Biochemist: The target is the NIF system FeS cluster assembly NifU C-terminal domain-containing protein from a Planctomycetota bacterium, possibly just one domain.

Its sequence: MTTPPDDSHIRRIQVLCDEVVAPLFDLETSRLRVVAIDGPVAQVRLEGACAGCANSNRLLFAEIEALLKYHQDSVEYLEVVP

The starting 66-residue minibinder: SDLEELIAAAKGIRAYRRLRRAGVSREEAFEIAFRIFYDMLRENGEDDEEELREMFEEFLRIFVPN

Backbone model:
Amino acid sequence: MTTPPDDSHIRRIQVLCDEVVAPLFDLETSRLRVVAIDGPVAQVRLEGACAGCANSNRLLFAEIEALLKYHQDSVEYLEVVP
Amino acid sequence: SDLEELIAAAKGIRAYRRLRRAGVSREEAFEIAFRIFYDMLRENGEDDEEELREMFEEFLRIFVPN
């Protein structure tokens, strides 16, 4: 019997990004894609029109981390990957 | 559920932020945004308006602190 697939946790975080984070921060032309989860860290990529907006992305990620704490997920931190 | 509440809150907060950027008062923007939040959760069986108003106020405090 195989272990539960690792991608179920990725899918749960991806749903949170698509259904909560995107509308919360009005991400019409951008998408936050979950690349991998490494313990309490989700590695994410901001794709689309504002992919290179590093300074505004810093504030966004702090608010997303507050959301993760509110949702009480085992993932607590975000790491942006290029 | 927790996720349904977050989804509804996110939609309401988006409306609130858009209205505030368009110059709508805090009070009017809140009422419009709250109605979006409430209507989504009522469809899911949550219909205690006073409880939901307190919940939405808390979401706004967390994500729109000013």

How does the binder sit?

Structural biologist: Every structure and binding effect here is computed, not measured. The binder's first helix lays Leu6, Ala10 and Ile13 across a largely hydrophobic patch: target Val20, Pro23, Leu24, Leu67, Tyr70 and His71. Further along, its arginines approach target Asp26 and Glu28. The third helix adds Phe59, Ile62 and Phe63.

Biochemist: Is binding better after Leu3Ile/Leu6Gly/Ala10Gly, or not?

Structural biologist: Not. It's predicted to be far worse, with no reliable placement. Binder Leu6 and Ala10 both rest against target Val20; glycines probably remove that packing and loosen the helix.

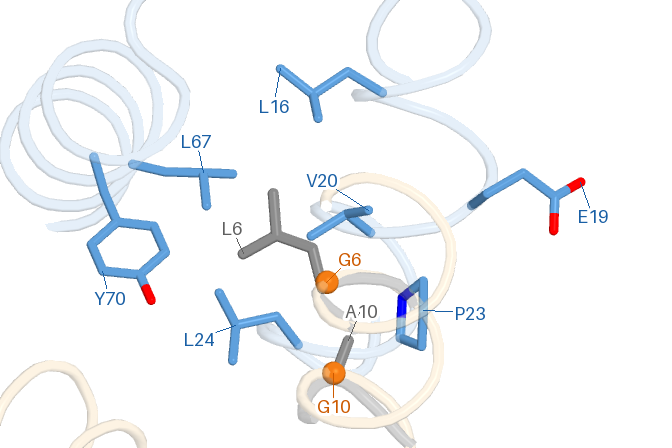
Leu6Gly/Ala10Gly overlaid near target Val20, Leu24 and Leu67, with old side chains gray, new ones orange and target residues blue. These views use one predicted model apiece and draw its polar contacts as dashes; the discussion ignores those that don't recur across predictions.

Biochemist: How's binding affected by Asp2Gly/Ala10Trp/Arg17Asn?

Structural biologist: Very negatively, in the prediction, and no clear pose emerges. Binder Ala10 nestles among target Val20, Pro23 and Leu24, where tryptophan may not fit. Asparagine may also miss Arg17's hydrogen bond to the target backbone.

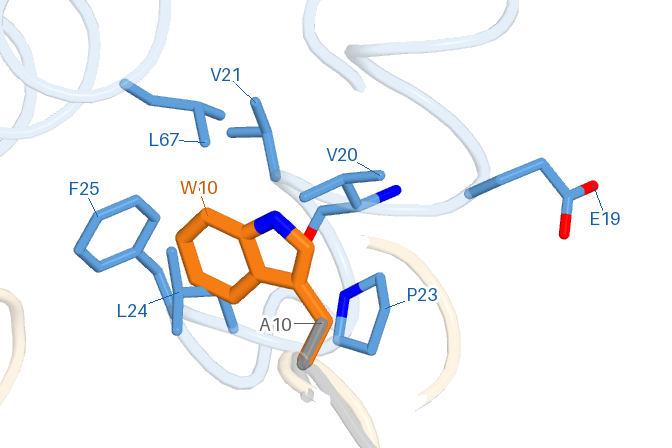
Ala10Trp overlaid near target Val20, Pro23 and Leu24.

Biochemist: After Ala10Trp/Arg14Tyr/Arg17Val, does it bind more or less avidly?

Structural biologist: Far less avidly, as modelled, with its position uncertain. Tryptophan may again crowd the interface, while the binder gives up two arginines that meet target Pro23, Leu24 and Asp26.

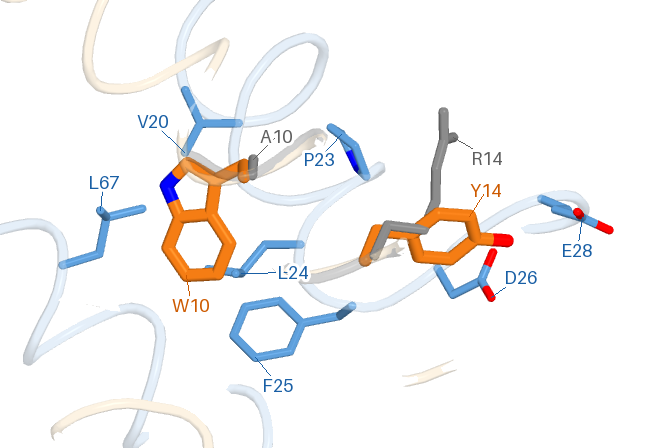
Ala10Trp/Arg14Tyr overlaid near target Pro23, Leu24 and Asp26.

Biochemist: Is Lys11Gln/Val24Lys tolerated without loss of affinity?

Structural biologist: No, predicted affinity falls. Binder Lys11 leans on target Pro23, whereas glutamine only grazes it, and binder Arg14 and Arg18 lose contact with target Asp26. The binder's loop position 24 makes no lasting contact either way.

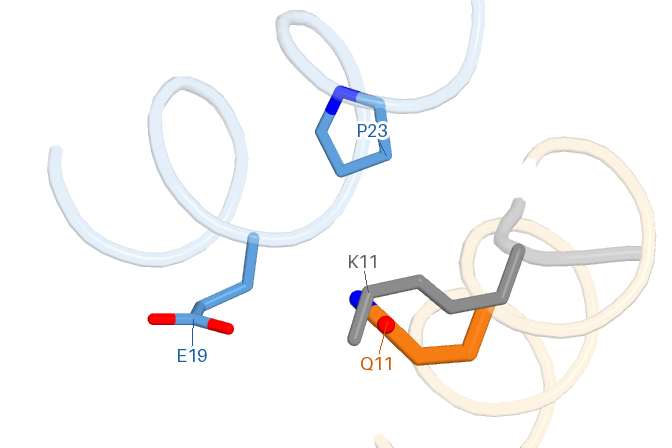
Lys11Gln beside target Glu19 and Pro23.

Biochemist: Tell me whether Leu6Thr/Ile7Leu/Phe63Tyr gains or loses affinity.

Structural biologist: It gains predicted affinity and becomes the running best. Threonine trades leucine's broad packing for a hydrogen bond and packing with target His71. Leu7 stays against target Glu19, and Tyr63 keeps target Leu24 while exchanging Leu67 for Phe25. Binder Lys11 gains a salt bridge to target Glu19. Added polar pairing may help, but no mutation earns separate credit.

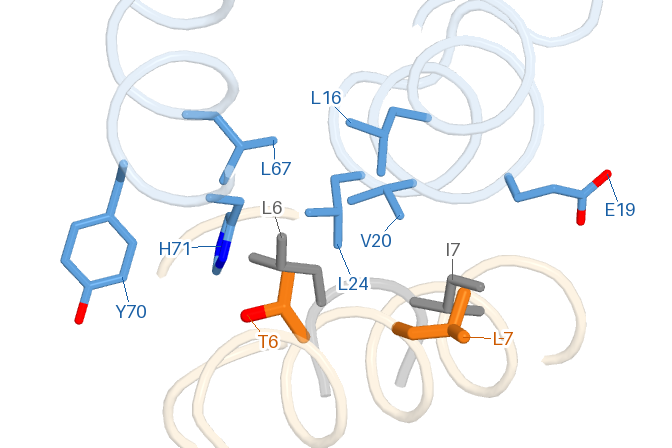
Leu6Thr/Ile7Leu beside target Glu19, Val20 and His71.

Biochemist: What does Arg14Ala/Arg21Glu/Tyr63Leu do to the strength of the complex?

Structural biologist: It greatly weakens the modelled complex, leaving no dependable pose. In the running best, Arg14 pairs with target Glu19 and Glu28, and Arg21 with target Asp26. Alanine cannot do that, glutamate probably repels, and leucine removes Tyr63's ring.

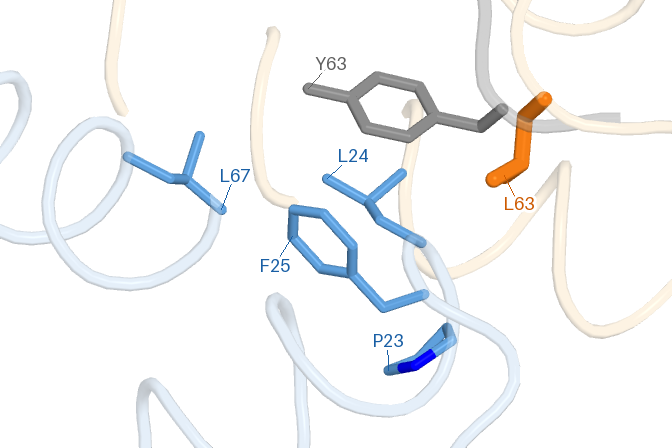
Tyr63Leu overlaid near target Leu24 and Phe25.

Biochemist: Is binding better after Asp2Ser/Val24Lys?

Structural biologist: Better, yes, by prediction, so both carry forward. Binder Asp2 hydrogen-bonds to target Tyr70; serine merely brushes target His71, but binder Ser1's backbone now bonds to that tyrosine. Lys24 has no stable contact. These changes don't clearly explain the gain.

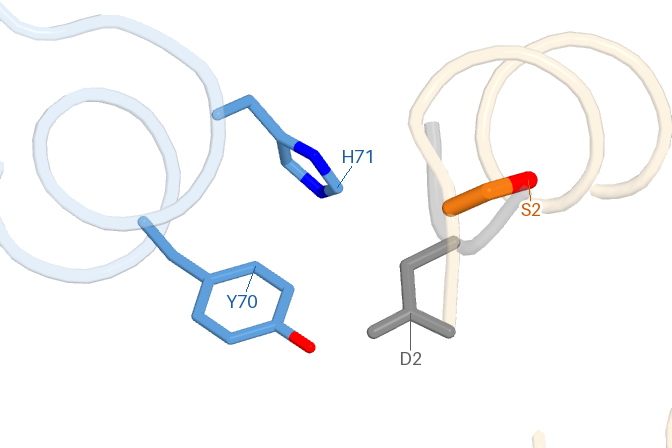
Asp2Ser beside target Tyr70 and His71.

Biochemist: How's binding affected by Lys11Gln/Glu43Ala?

Structural biologist: Predicted binding drops sharply, and the placement is unreliable. Glutamine cannot keep Lys11's salt bridge to target Glu19. Binder Glu43, on the second helix, has no consistent target contact, though an indirect effect is possible.

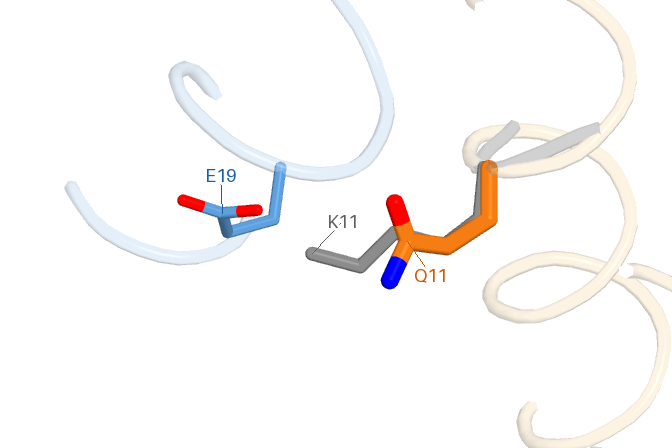
Lys11Gln overlaid near target Glu19.

Biochemist: After Leu3Ser/Arg14Trp/Arg18His, does it bind more or less avidly?

Structural biologist: Much less avidly, the prediction suggests, without a settled pose. Binder Leu3 rests on target His71, and both arginines pair with target Glu28. The replacements probably sacrifice packing and charge attraction together.

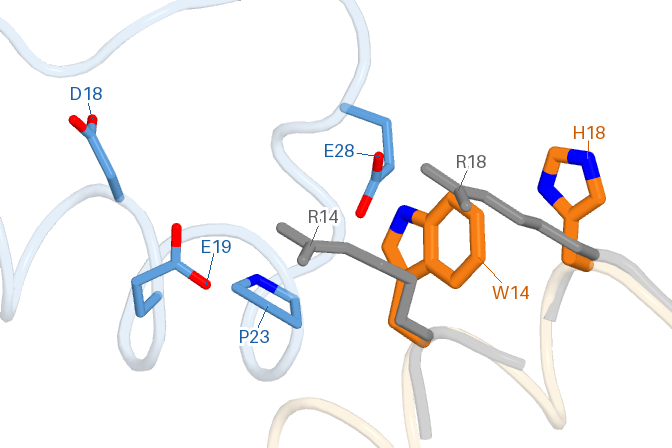
Arg14Trp/Arg18His overlaid near target Glu19 and Glu28.

Biochemist: Is Leu7Phe/Arg17Tyr tolerated without loss of affinity?

Structural biologist: No, the expected loss is large and the pose uncertain. Binder Arg17 bonds to the backbone of target Pro23 and Leu24 while pairing with Asp26, a combination tyrosine is unlikely to reproduce. Phenylalanine may also crowd Leu7's spot against target Val20.

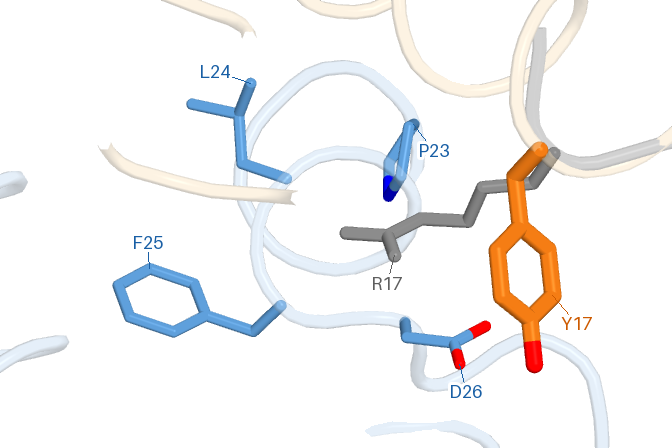
Arg17Tyr overlaid near target Pro23, Leu24 and Asp26.

Biochemist: Does Thr6Leu/Lys11Arg/Tyr63Phe gain or lose affinity?

Structural biologist: It loses a great deal of predicted affinity. Leu6 touches target Leu67 but forfeits threonine's hydrogen bond to target His71. Arg11 and Phe63 keep their predecessors' partners, yet binder Arg14 releases target Asp18 and Glu28. Those missing polar links may account for the drop.

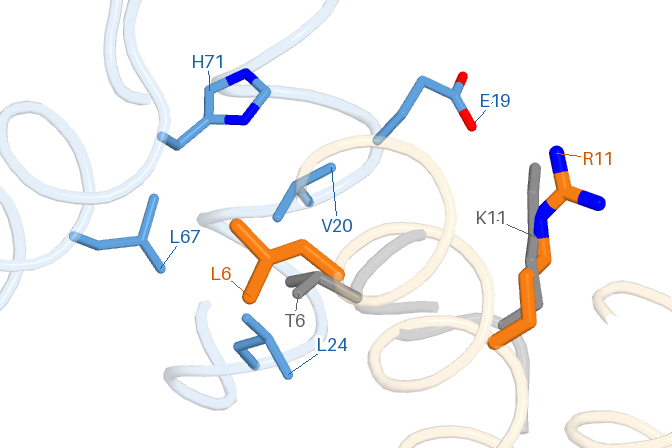
Thr6Leu/Lys11Arg beside target Glu19, Leu67 and His71.

Biochemist: What does Lys11Leu/Ile13Phe/Arg18Tyr do to the complex?

Structural biologist: It severely weakens predicted binding, with no convincing arrangement. Neutral replacements cannot make the salt bridges from binder Lys11 and Arg18 to target Glu19 and Glu28. Phenylalanine also adds bulk where Ile13 only skims target Pro23 and Leu24.

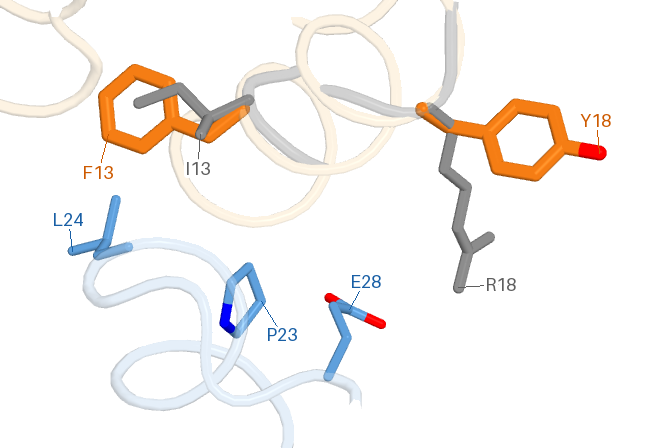
Ile13Phe/Arg18Tyr overlaid near target Pro23, Leu24 and Glu28.

Biochemist: Is binding better after Ala10Lys/Arg14Leu/Tyr63Lys, or not?

Structural biologist: Not. It's computed to be far worse, and can't be placed reliably. Binder Ala10 and Tyr63 both cover target Leu24, where burying lysines is probably costly, and leucine cannot supply Arg14's salt bridges.

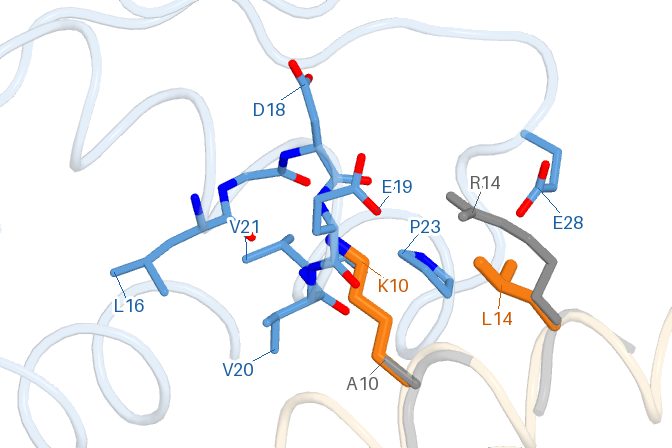
Ala10Lys/Arg14Leu overlaid near target Glu19, Val20, Pro23 and Glu28.

Biochemist: How's binding affected by Ser2Asp/Tyr63Leu?

Structural biologist: Very negatively, as predicted, with no trustworthy pose. Binder Ser2 hardly touches the target, and earlier designs dock with aspartate there. That casts suspicion on leucine, which may cover target Leu24 and Phe25 less well than tyrosine.

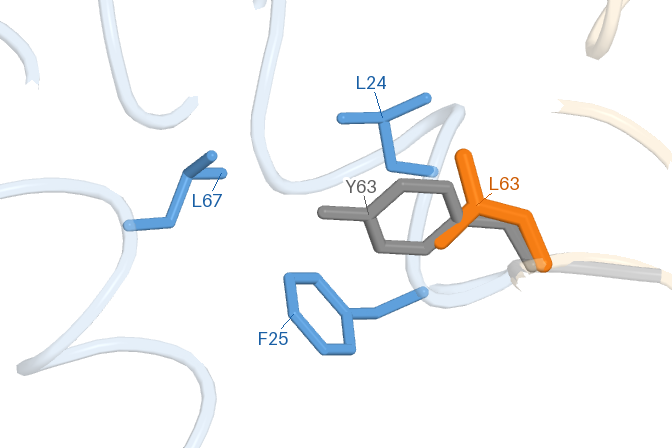
Tyr63Leu overlaid near target Leu24, Phe25 and Leu67.

Biochemist: After Ser1Glu/Ile13Lys/Arg21Glu, does it bind more or less avidly?

Structural biologist: Far less avidly, by prediction, with the docking unresolved. Binder Ser1 bonds through its backbone, so its side chain may matter less. Lys13 would bring charge beside hydrophobic target Leu24, and Glu21 would face target Asp26 with like charge.

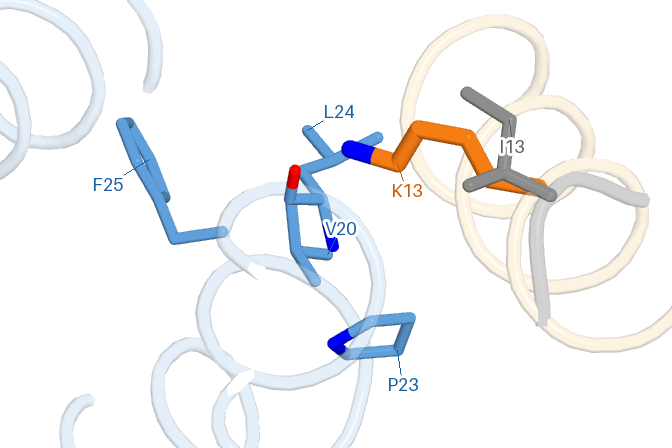
Ile13Lys overlaid near target Pro23 and Leu24.

Biochemist: Is Glu4Asp/Lys11Gln/Arg18Lys tolerated without loss of affinity?

Structural biologist: Yes, predicted affinity even improves, making this the running best. Gln11 replaces the salt bridge to target Glu19 with a hydrogen bond to its backbone. Lys18 drops arginine's bridge to target Glu28, binder Ser1 releases target Tyr70, and binder position 4 remains unengaged. The contacts don't explain the gain, and since Lys11Gln also appears in two losing designs, context seems to matter.

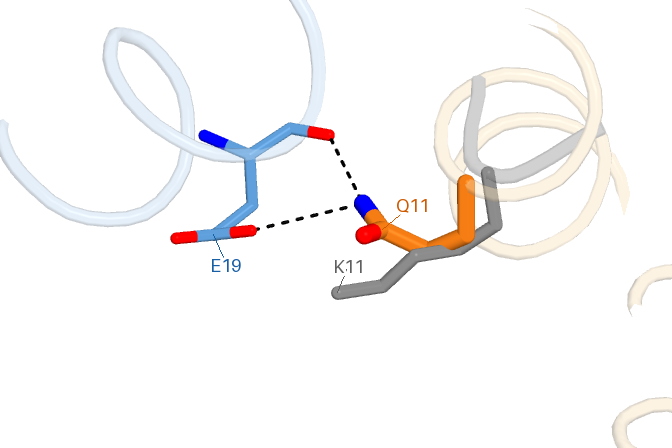
Lys11Gln beside target Glu19.

Biochemist: Tell me whether Leu7Tyr/Arg14Asn/Tyr63Phe gains or loses affinity.

Structural biologist: It loses predicted affinity heavily, and lacks a credible pose. Short, neutral asparagine probably cannot maintain Arg14's links to target Asp18, Glu19 and Glu28. Tyrosine also enlarges binder position 7 against target Val20, while position 63 loses its hydroxyl.

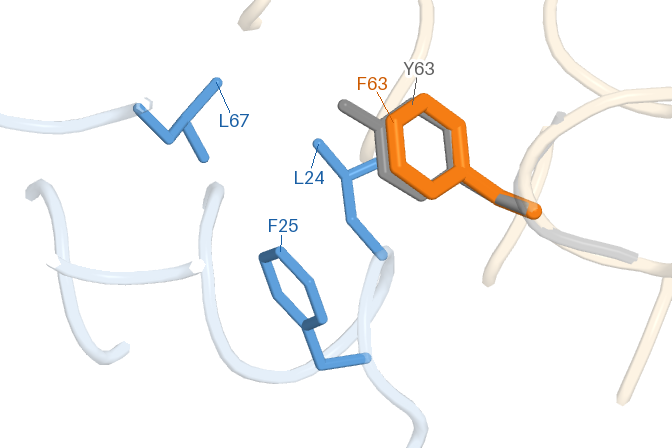
Tyr63Phe overlaid near target Leu24, Phe25 and Leu67.

Biochemist: What does Arg17Lys/Tyr63Phe do to the strength of the complex?

Structural biologist: It greatly weakens the computed complex, leaving the pose in doubt. Lysine keeps Arg17's charge but lacks the branched group suited to engaging target Asp26 and the nearby backbone together. Phenylalanine keeps the ring that meets target Leu24 and Phe25, though the missing hydroxyl may also matter.

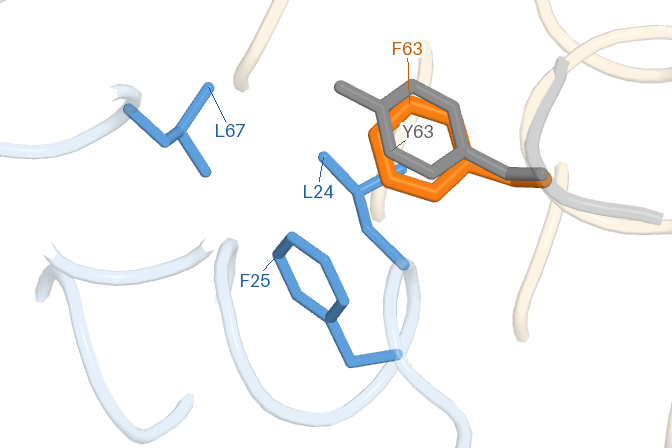
Tyr63Phe overlaid beside target Leu24 and Phe25.

Biochemist: Which design is best overall?

Structural biologist: The one carrying Asp2Ser/Glu4Asp/Leu6Thr/Ile7Leu/Lys11Gln/Arg18Lys/Val24Lys/Phe63Tyr. It is predicted to bind far better than the start, with a confidently modelled interface.

Its sequence: SSLDETLAAAQGIRAYRKLRRAGKSREEAFEIAFRIFYDMLRENGEDDEEELREMFEEFLRIYVPN

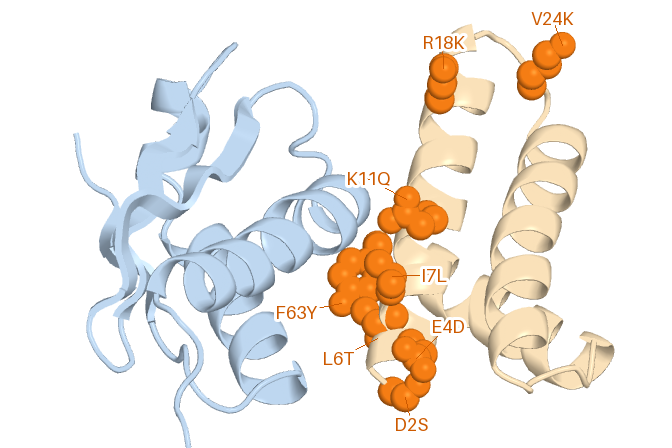
The final complex, with the target pale blue, the binder pale orange and side chains that differ from the start as orange spheres.

Biochemist: So what does this target want from a binder?

Structural biologist: The predictions favor a compact hydrophobic center with polar anchors at either end. Centrally, small Ala10 fits against target Val20, Pro23 and Leu24, aliphatic Leu7 meets target Glu19 and Val20, and aromatic Tyr63 covers target Leu24 and Phe25. At one end, binder Leu3 and Thr6 hold target His71, with threonine supplying a hydrogen bond. At the other, binder Arg14, Arg17 and Arg21 pair with target Glu19, Glu28 and Asp26, and the first two arginines also grip the backbone. Binder positions 11 and 18 don't always need salt bridges.

The predictions disfavor designs that put glycine in the contact helix, bulk or charge at binder position 10, or an acid at 21, and those that replace Arg14, Arg17 or Tyr63. Because the mutations come in groups, each single-position preference remains an inference.